Q: A tyrosine is the only aromatic residue in this mostly helical site on a peptidylprolyl isomerase from the Microgenomates group. What can a 75-residue minibinder do with such a surface?

The target sequence: MAKKNEEVIELWVTWQKVAAVALLLGLFWYRTNSWPVVAVVNGVPVTRFELNQLMYEKVGQDAIEDLLTDKIINQEIISRRIKVTDGEVADKLKNLKQQIGSEEGYQQALAIQGMTEAQLLGRIKLQLALEKMVDPSTDSAKLQQAVGDLVQSWREKAIVWRVTSGQK

The starting binder: SHGIYEFQFAILIVKLIQEAKKLGLSPEEIKEVVKEFIEEVFEANKDNIFFNSEINKKLYEKYLEKAKEIAKEKQ

The two are predicted to dock like this:
Amino acid sequence: MAKKNEEVIELWVTWQKVAAVALLLGLFWYRTNSWPVVAVVNGVPVTRFELNQLMYEKVGQDAIEDLLTDKIINQEIISRRIKVTDGEVADKLKNLKQQIGSEEGYQQALAIQGMTEAQLLGRIKLQLALEKMVDPSTDSAKLQQAVGDLVQSWREKAIVWRVTSGQK
Amino acid sequence: SHGIYEFQFAILIVKLIQEAKKLGLSPEEIKEVVKEFIEEVFEANKDNIFFNSEINKKLYEKYLEKAKEIAKEKQ
Repeated sequence: MAKKNEEVIELWVTWQKVAAVALLLGLFWYRTNSWPVVAVVNGVPVTRFELNQLMYEKVGQDAIEDLLTDKIINQEIISRRIKVTDGEVADKLKNLKQQIGSEEGYQQALAIQGMTEAQLLGRIKLQLALEKMVDPSTDSAKLQQAVGDLVQSWREKAIVWRVTSGQK
Repeated sequence: SHGIYEFQFAILIVKLIQEAKKLGLSPEEIKEVVKEFIEEVFEANKDNIFFNSEINKKLYEKYLEKAKEIAKEKQ
């Protein structure tokens, strides 16, 4: 009738191992900011999946359009073999810093945009590449407009396949 | 499709703050002038695919003059 306590002890130790694994998984998700539940409202969990879906709905279309534009520009840079040297980027950065007049002001401008210097250098390189693709006879006062018109023409001609979601 | 235009706008904001400080505006006056500048830049560019550097420079000059008027009226 009475079974040995070894079966009960093995089950209890097994539950301790299950609990330890669950704790480690929870700590892993917490530490990696990948926790699957981000909130609870009146006992109803809000999941990270739901949060990600809402974020895509609020800003996803604009973000996708920006990414498409970046891809189109990079395709043109590659196809036309446009080269921008580190010296050219450094000269442009020096000019931007001179416009501000101080290192403190430069750091403030980066902070206003939430931008690192590395990100700014990438933007400068992109801008210089675009300017090399504009008609060389373009008046310097109209250069920004000419770049914008060029990019817009590429966007209008691009063949884009958008994945249609069943979100309706 | 944002090259350096957003950073160039940030330059104008920093310069407006610097000039308003030199003119002796209070932190609250600077905040209001800069807020109005930012709002008008976004409104002026709302239909543009990219920020128009010439429009933004003209608006900068407009709000620099406003800061000068504020400073003159205080003294």

A: The binder's first helix lies against target Leu96, Tyr106, Ala109 and Gln127, while a later loop reaches target Gln144 and Gly148. All structures and binding changes here are computed, and none is confirmed by measurement.

Q: What do the binder substitutions Ile4Met and Tyr5Phe do?

A: Predicted affinity is lower, so the starting design stays. Ile4 had nestled against target Leu96 and Ile124, and Tyr5 had hydrogen-bonded to target Gln127. Phenylalanine lacks the hydroxyl, but the new placement is too uncertain to explain the result.

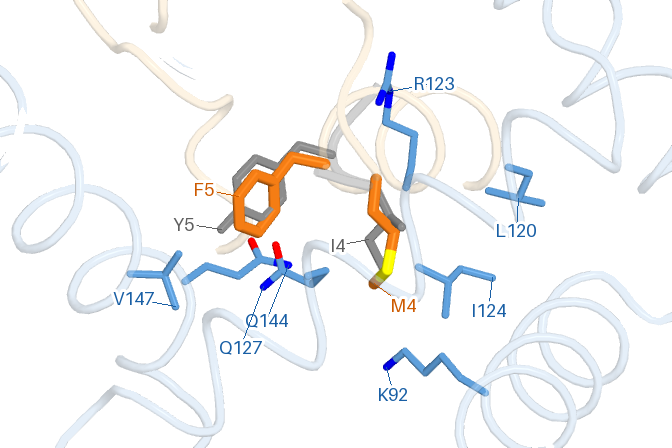
Ile4Met and Tyr5Phe near target Arg123, Ile124 and Gln127, with old side chains gray, new ones orange and target residues blue. Throughout, dashed lines are the polar contacts of just the one model drawn; the text goes by what most predictions agree on, which may be fewer bonds.

Q: What about His2Pro with Ser53Thr?

A: The pair is predicted to strengthen binding and is carried forward. His2 only grazed the target, whereas Pro2 rests on target Ile73. Thr53 keeps the backbone hydrogen bond to target Gln144 and adds side-chain bonding, and binder Ser1 gains a backbone bond to target Asp66. Either substitution could be responsible.

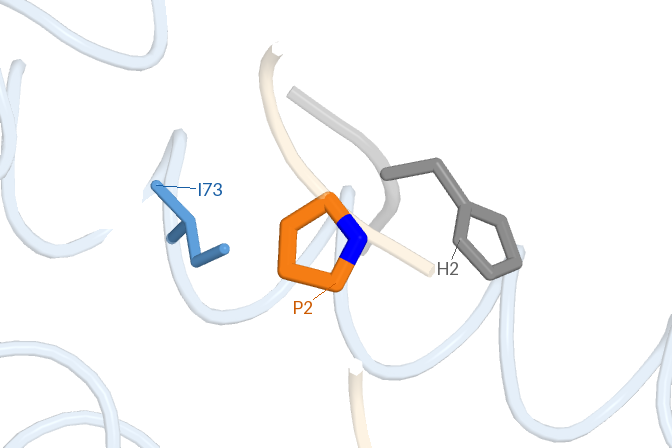
His2Pro beside target Ile73, with the old binder laid onto the new pose.

Q: And Ser1His, Val14Ser, Phe50Leu and Phe51Ser together?

A: Predicted affinity is much lower. The bond from position 1 to target Asp66 disappears. Ser14 hydrogen-bonds to target Gly105 and Gln108 but gives up valine's nonpolar contact with Ala109. Leu50 moves from target Gly148 to Gln144, to which Ser51 keeps a backbone bond. The new polar contacts may not repay the lost packing.

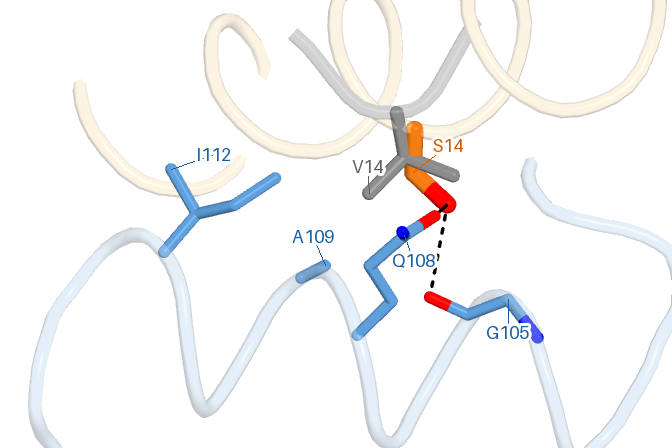
Val14Ser beside target Gly105, Gln108 and Ala109.

Q: How do Gly3Asp and Gln18Arg fare?

A: They are predicted to be deleterious. Asp3, like the glycine, only brushes the target. Arg18 gains a hydrogen bond to the backbone of target Ile100, and the binder shifts. These contacts do not explain the loss.

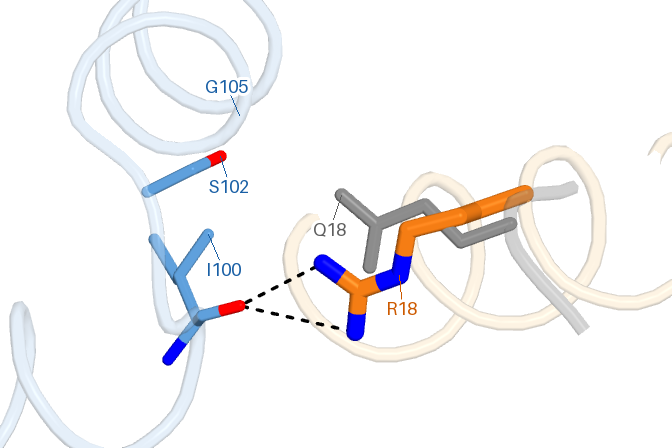
Gln18Arg near target Ile100, Ser102 and Gly105.

Q: What follows from Ala10Ser and Phe42Tyr?

A: The pair is predicted to be neutral and is not kept. Ser10 stays against target Ala109 and Ile112 and hydrogen-bonds to Gln113, while Tyr42 has no lasting contact. Binder Glu6 loses its salt bridge to target Arg123, perhaps offsetting the gain.

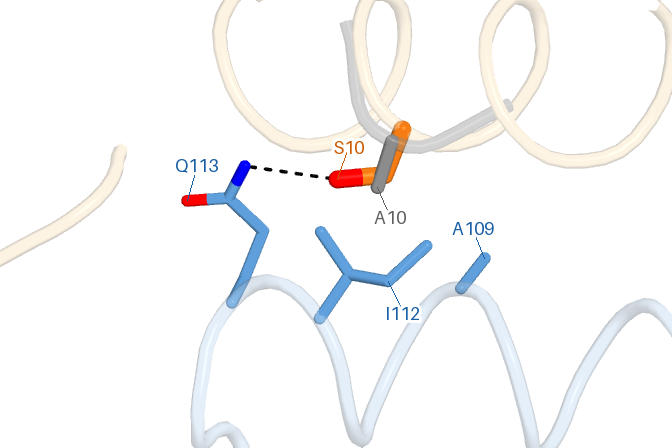
Ala10Ser among target Ala109, Ile112 and Gln113.

Q: What happens with Glu6Gln and Phe50Tyr?

A: They are predicted to weaken binding greatly. Uncharged Gln6 keeps the backbone bond to target Gln113 but cannot form the salt bridge to Arg123. Tyr50 adds a hydrogen bond to target Gln145, yet the binder shifts and its Phe7 leaves target Ile100.

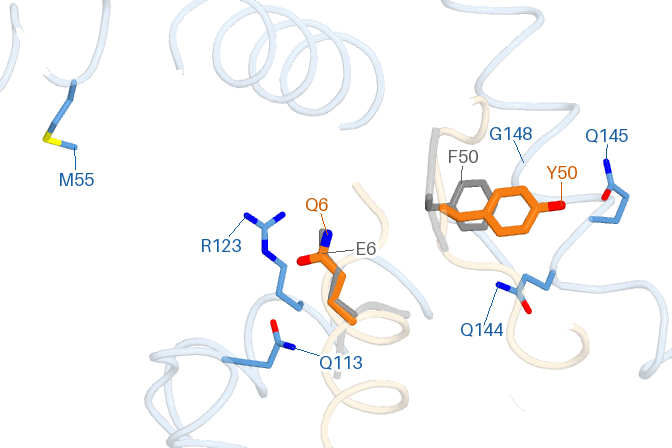
Phe50Tyr and Glu6Gln with target Gln113, Arg123, Gln145 and Gly148.

Q: And Glu6Tyr with Lys21Tyr?

A: Predicted affinity is far lower. Tyr6 also forfeits the salt bridge, while Tyr21 touches target Asn42, outside the main site. The acid at position 6 may matter, though the neutral design with Ser10 lost that bridge too, so the bridge is unlikely to explain everything.

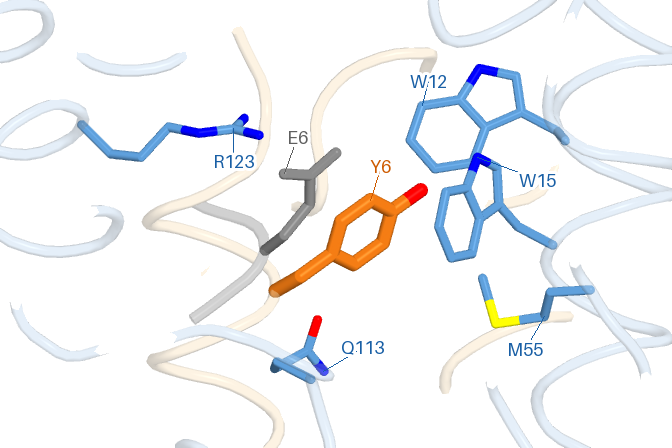
Glu6Tyr with target Gln113 and Arg123.

Q: What do Ile4Val, Gln8Glu, Ala10Ser and Asn48Arg bring?

A: The set is predicted to be beneficial and becomes the best design so far. The smaller Val4 releases target Leu96, while Glu8 settles against it and forms a salt bridge with target Lys92. Ser10 bonds to target Gln113, and Arg48 reaches Gln145, where asparagine had no steady partner.

In the shifted pose, binder Pro2 meets target Gln113 and Met115, and binder Tyr5 bonds to target Glu131, although Glu6 loses its bridge. The new charge pair plausibly helps, but no substitution is isolated.

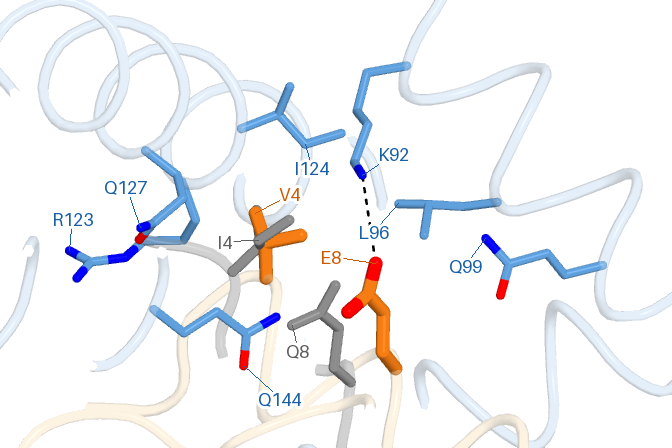
Ile4Val and Gln8Glu near target Lys92, Leu96 and Ile124.

Q: From that design, what about Val14Thr and Ile49Ser?

A: Predicted affinity is lower. Thr14 retains target Gly105 but loses Gln108 and Ala109, and Ser49 gives up isoleucine's hold on target Gly148 and Gln152. Both put a hydroxyl where a nonpolar side chain sat, which probably suits these patches less well.

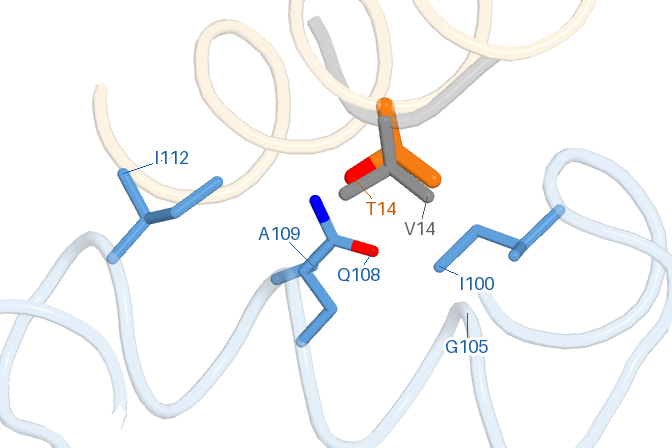
Val14Thr beside target Gly105, Gln108 and Ala109.

Q: And Glu6Met, Ile49Gly, Phe50Leu and Phe51Ala?

A: This combination is predicted to be strongly deleterious. Met6 keeps the backbone bond to target Gln113, and Ala51 makes one to Gln144. Gly49, however, has no side chain to offer, and Leu50 leaves the patch of target Leu130, Val147 and Val151 that the phenylalanine ring covered. Stripping the loop of nonpolar bulk is a likely cost.

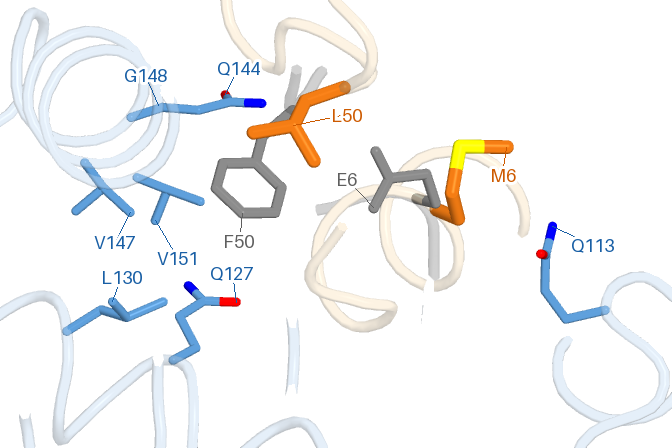
Phe50Leu and Glu6Met with target Gln113, Leu130, Val147 and Val151.

Q: What if Pro2His, Val4Ile, Arg48Asn and Thr53Ser restore some starting residues?

A: Predicted affinity is much lower. His2 trades target Gln113 and Met115 for Asp66 and Asp70, and Asn48 loses target Gln145. Ile4 regains target Leu96, while binder Glu8 loses both that leucine and its bridge to Lys92, so Glu8 seems to depend on the residues around it. Ser53 bonds to target Gln144 just as threonine did.

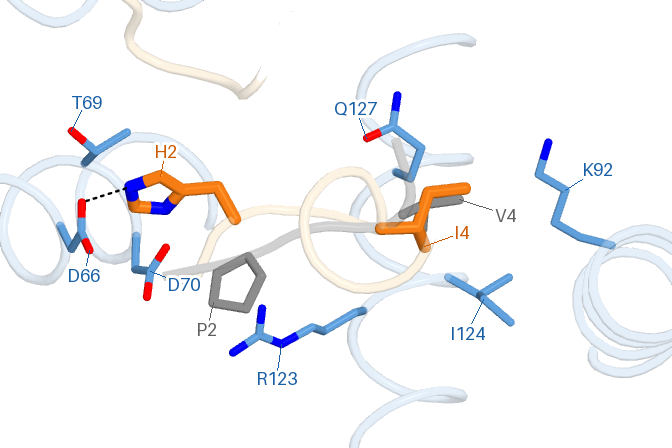
Val4Ile and Pro2His with target Asp66, Asp70, Lys92 and Ile124.

Q: How about Pro2Gly with Thr53Asp?

A: They are predicted to weaken binding sharply. Gly2 loses target Gln113 and Met115, Asp53 keeps only the backbone bond to target Gln144, and binder Tyr5 parts from target Glu131. Flexible glycine may fail to hold the chain's tip as rigid proline does.

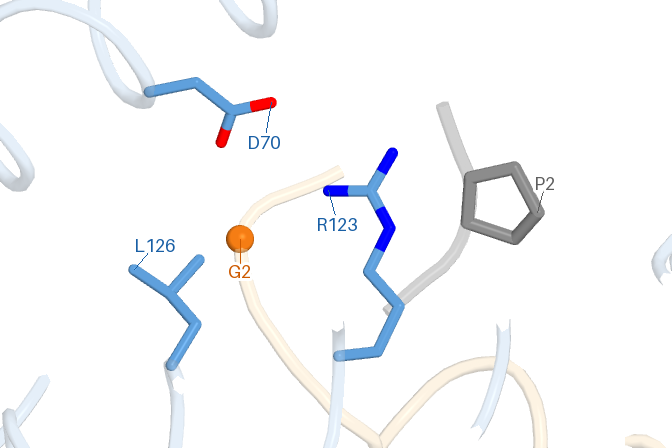
Pro2Gly near target Asp70 and Arg123, with the old binder laid onto the new pose.

Q: What comes of Ile13Gln and Ile17Val?

A: Predicted affinity is essentially unchanged, and the best design so far stands. Gln13 leans on target Ile112 as isoleucine did, and position 17 has no steady contact either way. Both positions appear tolerant.

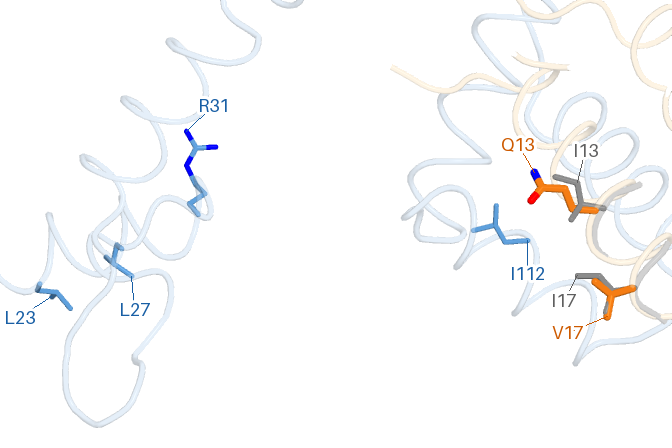
Ile13Gln and Ile17Val, with target Ile112 among the residues drawn.

Q: And Val4Leu with Lys15Arg?

A: Predicted affinity is higher, and both are carried forward. Leu4 exchanges target Arg123 and Ile124 for Lys92 and Leu96, keeping Gln127. Binder Glu8 gains a hydrogen bond to target Gln144, though Tyr5 loses one to Gln127. Arg15 only skims target Gln99, whose backbone the lysine had bonded. Leucine's longer reach is thus the likelier benefit, but it is not isolated.

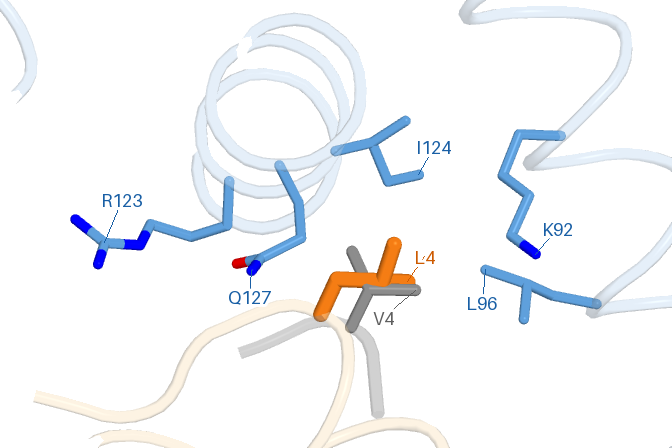
Val4Leu among target Lys92, Leu96 and Gln127.

Q: What about Pro2Ala, Ser10Asp, Ile13Val and Ile49Val?

A: The group is predicted to be highly deleterious. Ala2 loses target Gln113 and Met115, and binder Leu4 slips off target Lys92 and Leu96. Asp10, Val13 and Val49 keep their predecessors' partners. That points toward the missing proline, although an acid beside nonpolar target Ala109 and Ile112 could also cost something.

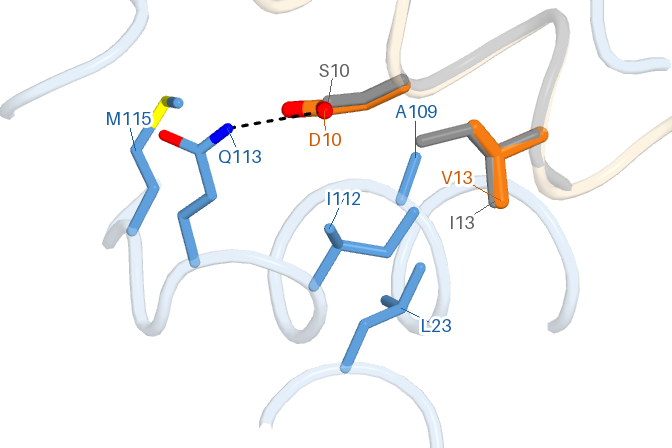
Ser10Asp and Ile13Val near target Ala109, Ile112 and Gln113, with the old binder laid onto the new pose.

Q: Which design is best overall?

A: The one that introduces Leu4 and Arg15, also carrying Pro2, Glu8, Ser10, Arg48 and Thr53. Its predicted affinity is far higher than the starting design's, and its interface is modelled with confidence.

Its sequence: SPGLYEFEFSILIVRLIQEAKKLGLSPEEIKEVVKEFIEEVFEANKDRIFFNTEINKKLYEKYLEKAKEIAKEKQ

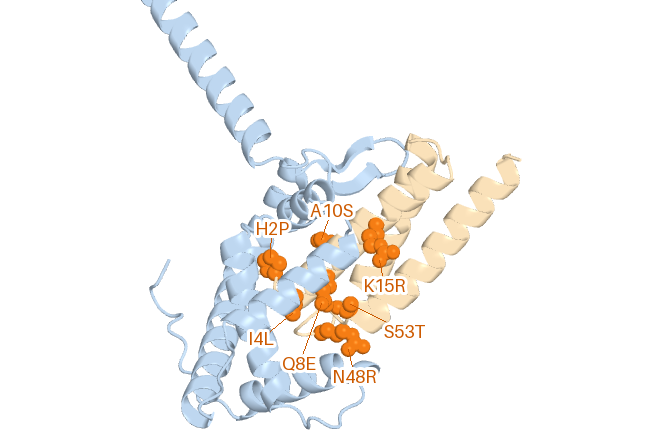
The whole final complex, with the target pale blue, the binder pale orange and side chains that differ from the start as orange spheres.

Q: What does this target want from a binder?

A: The predictions favor nonpolar side chains along the binder's first helix: Leu4 and Ile11 against target Leu96, Phe7 among target Leu96, Tyr106 and Leu110, and Val14 against target Ala109. They favor a rigid Pro2 by target Met115, and bulky Ile49 and Phe50 over the patch around target Val151. Polar partners complete the fit: binder Tyr5 with target Glu131, Glu8 with Lys92, Ser10 with Gln113, Arg48 with Gln145, and Thr53 with Gln144.

They disfavor replacing Pro2, Glu6 or Phe50, putting a hydroxyl at position 14, and cutting position 49 down to serine or glycine. Since substitutions always come in groups, each of these preferences remains an inference.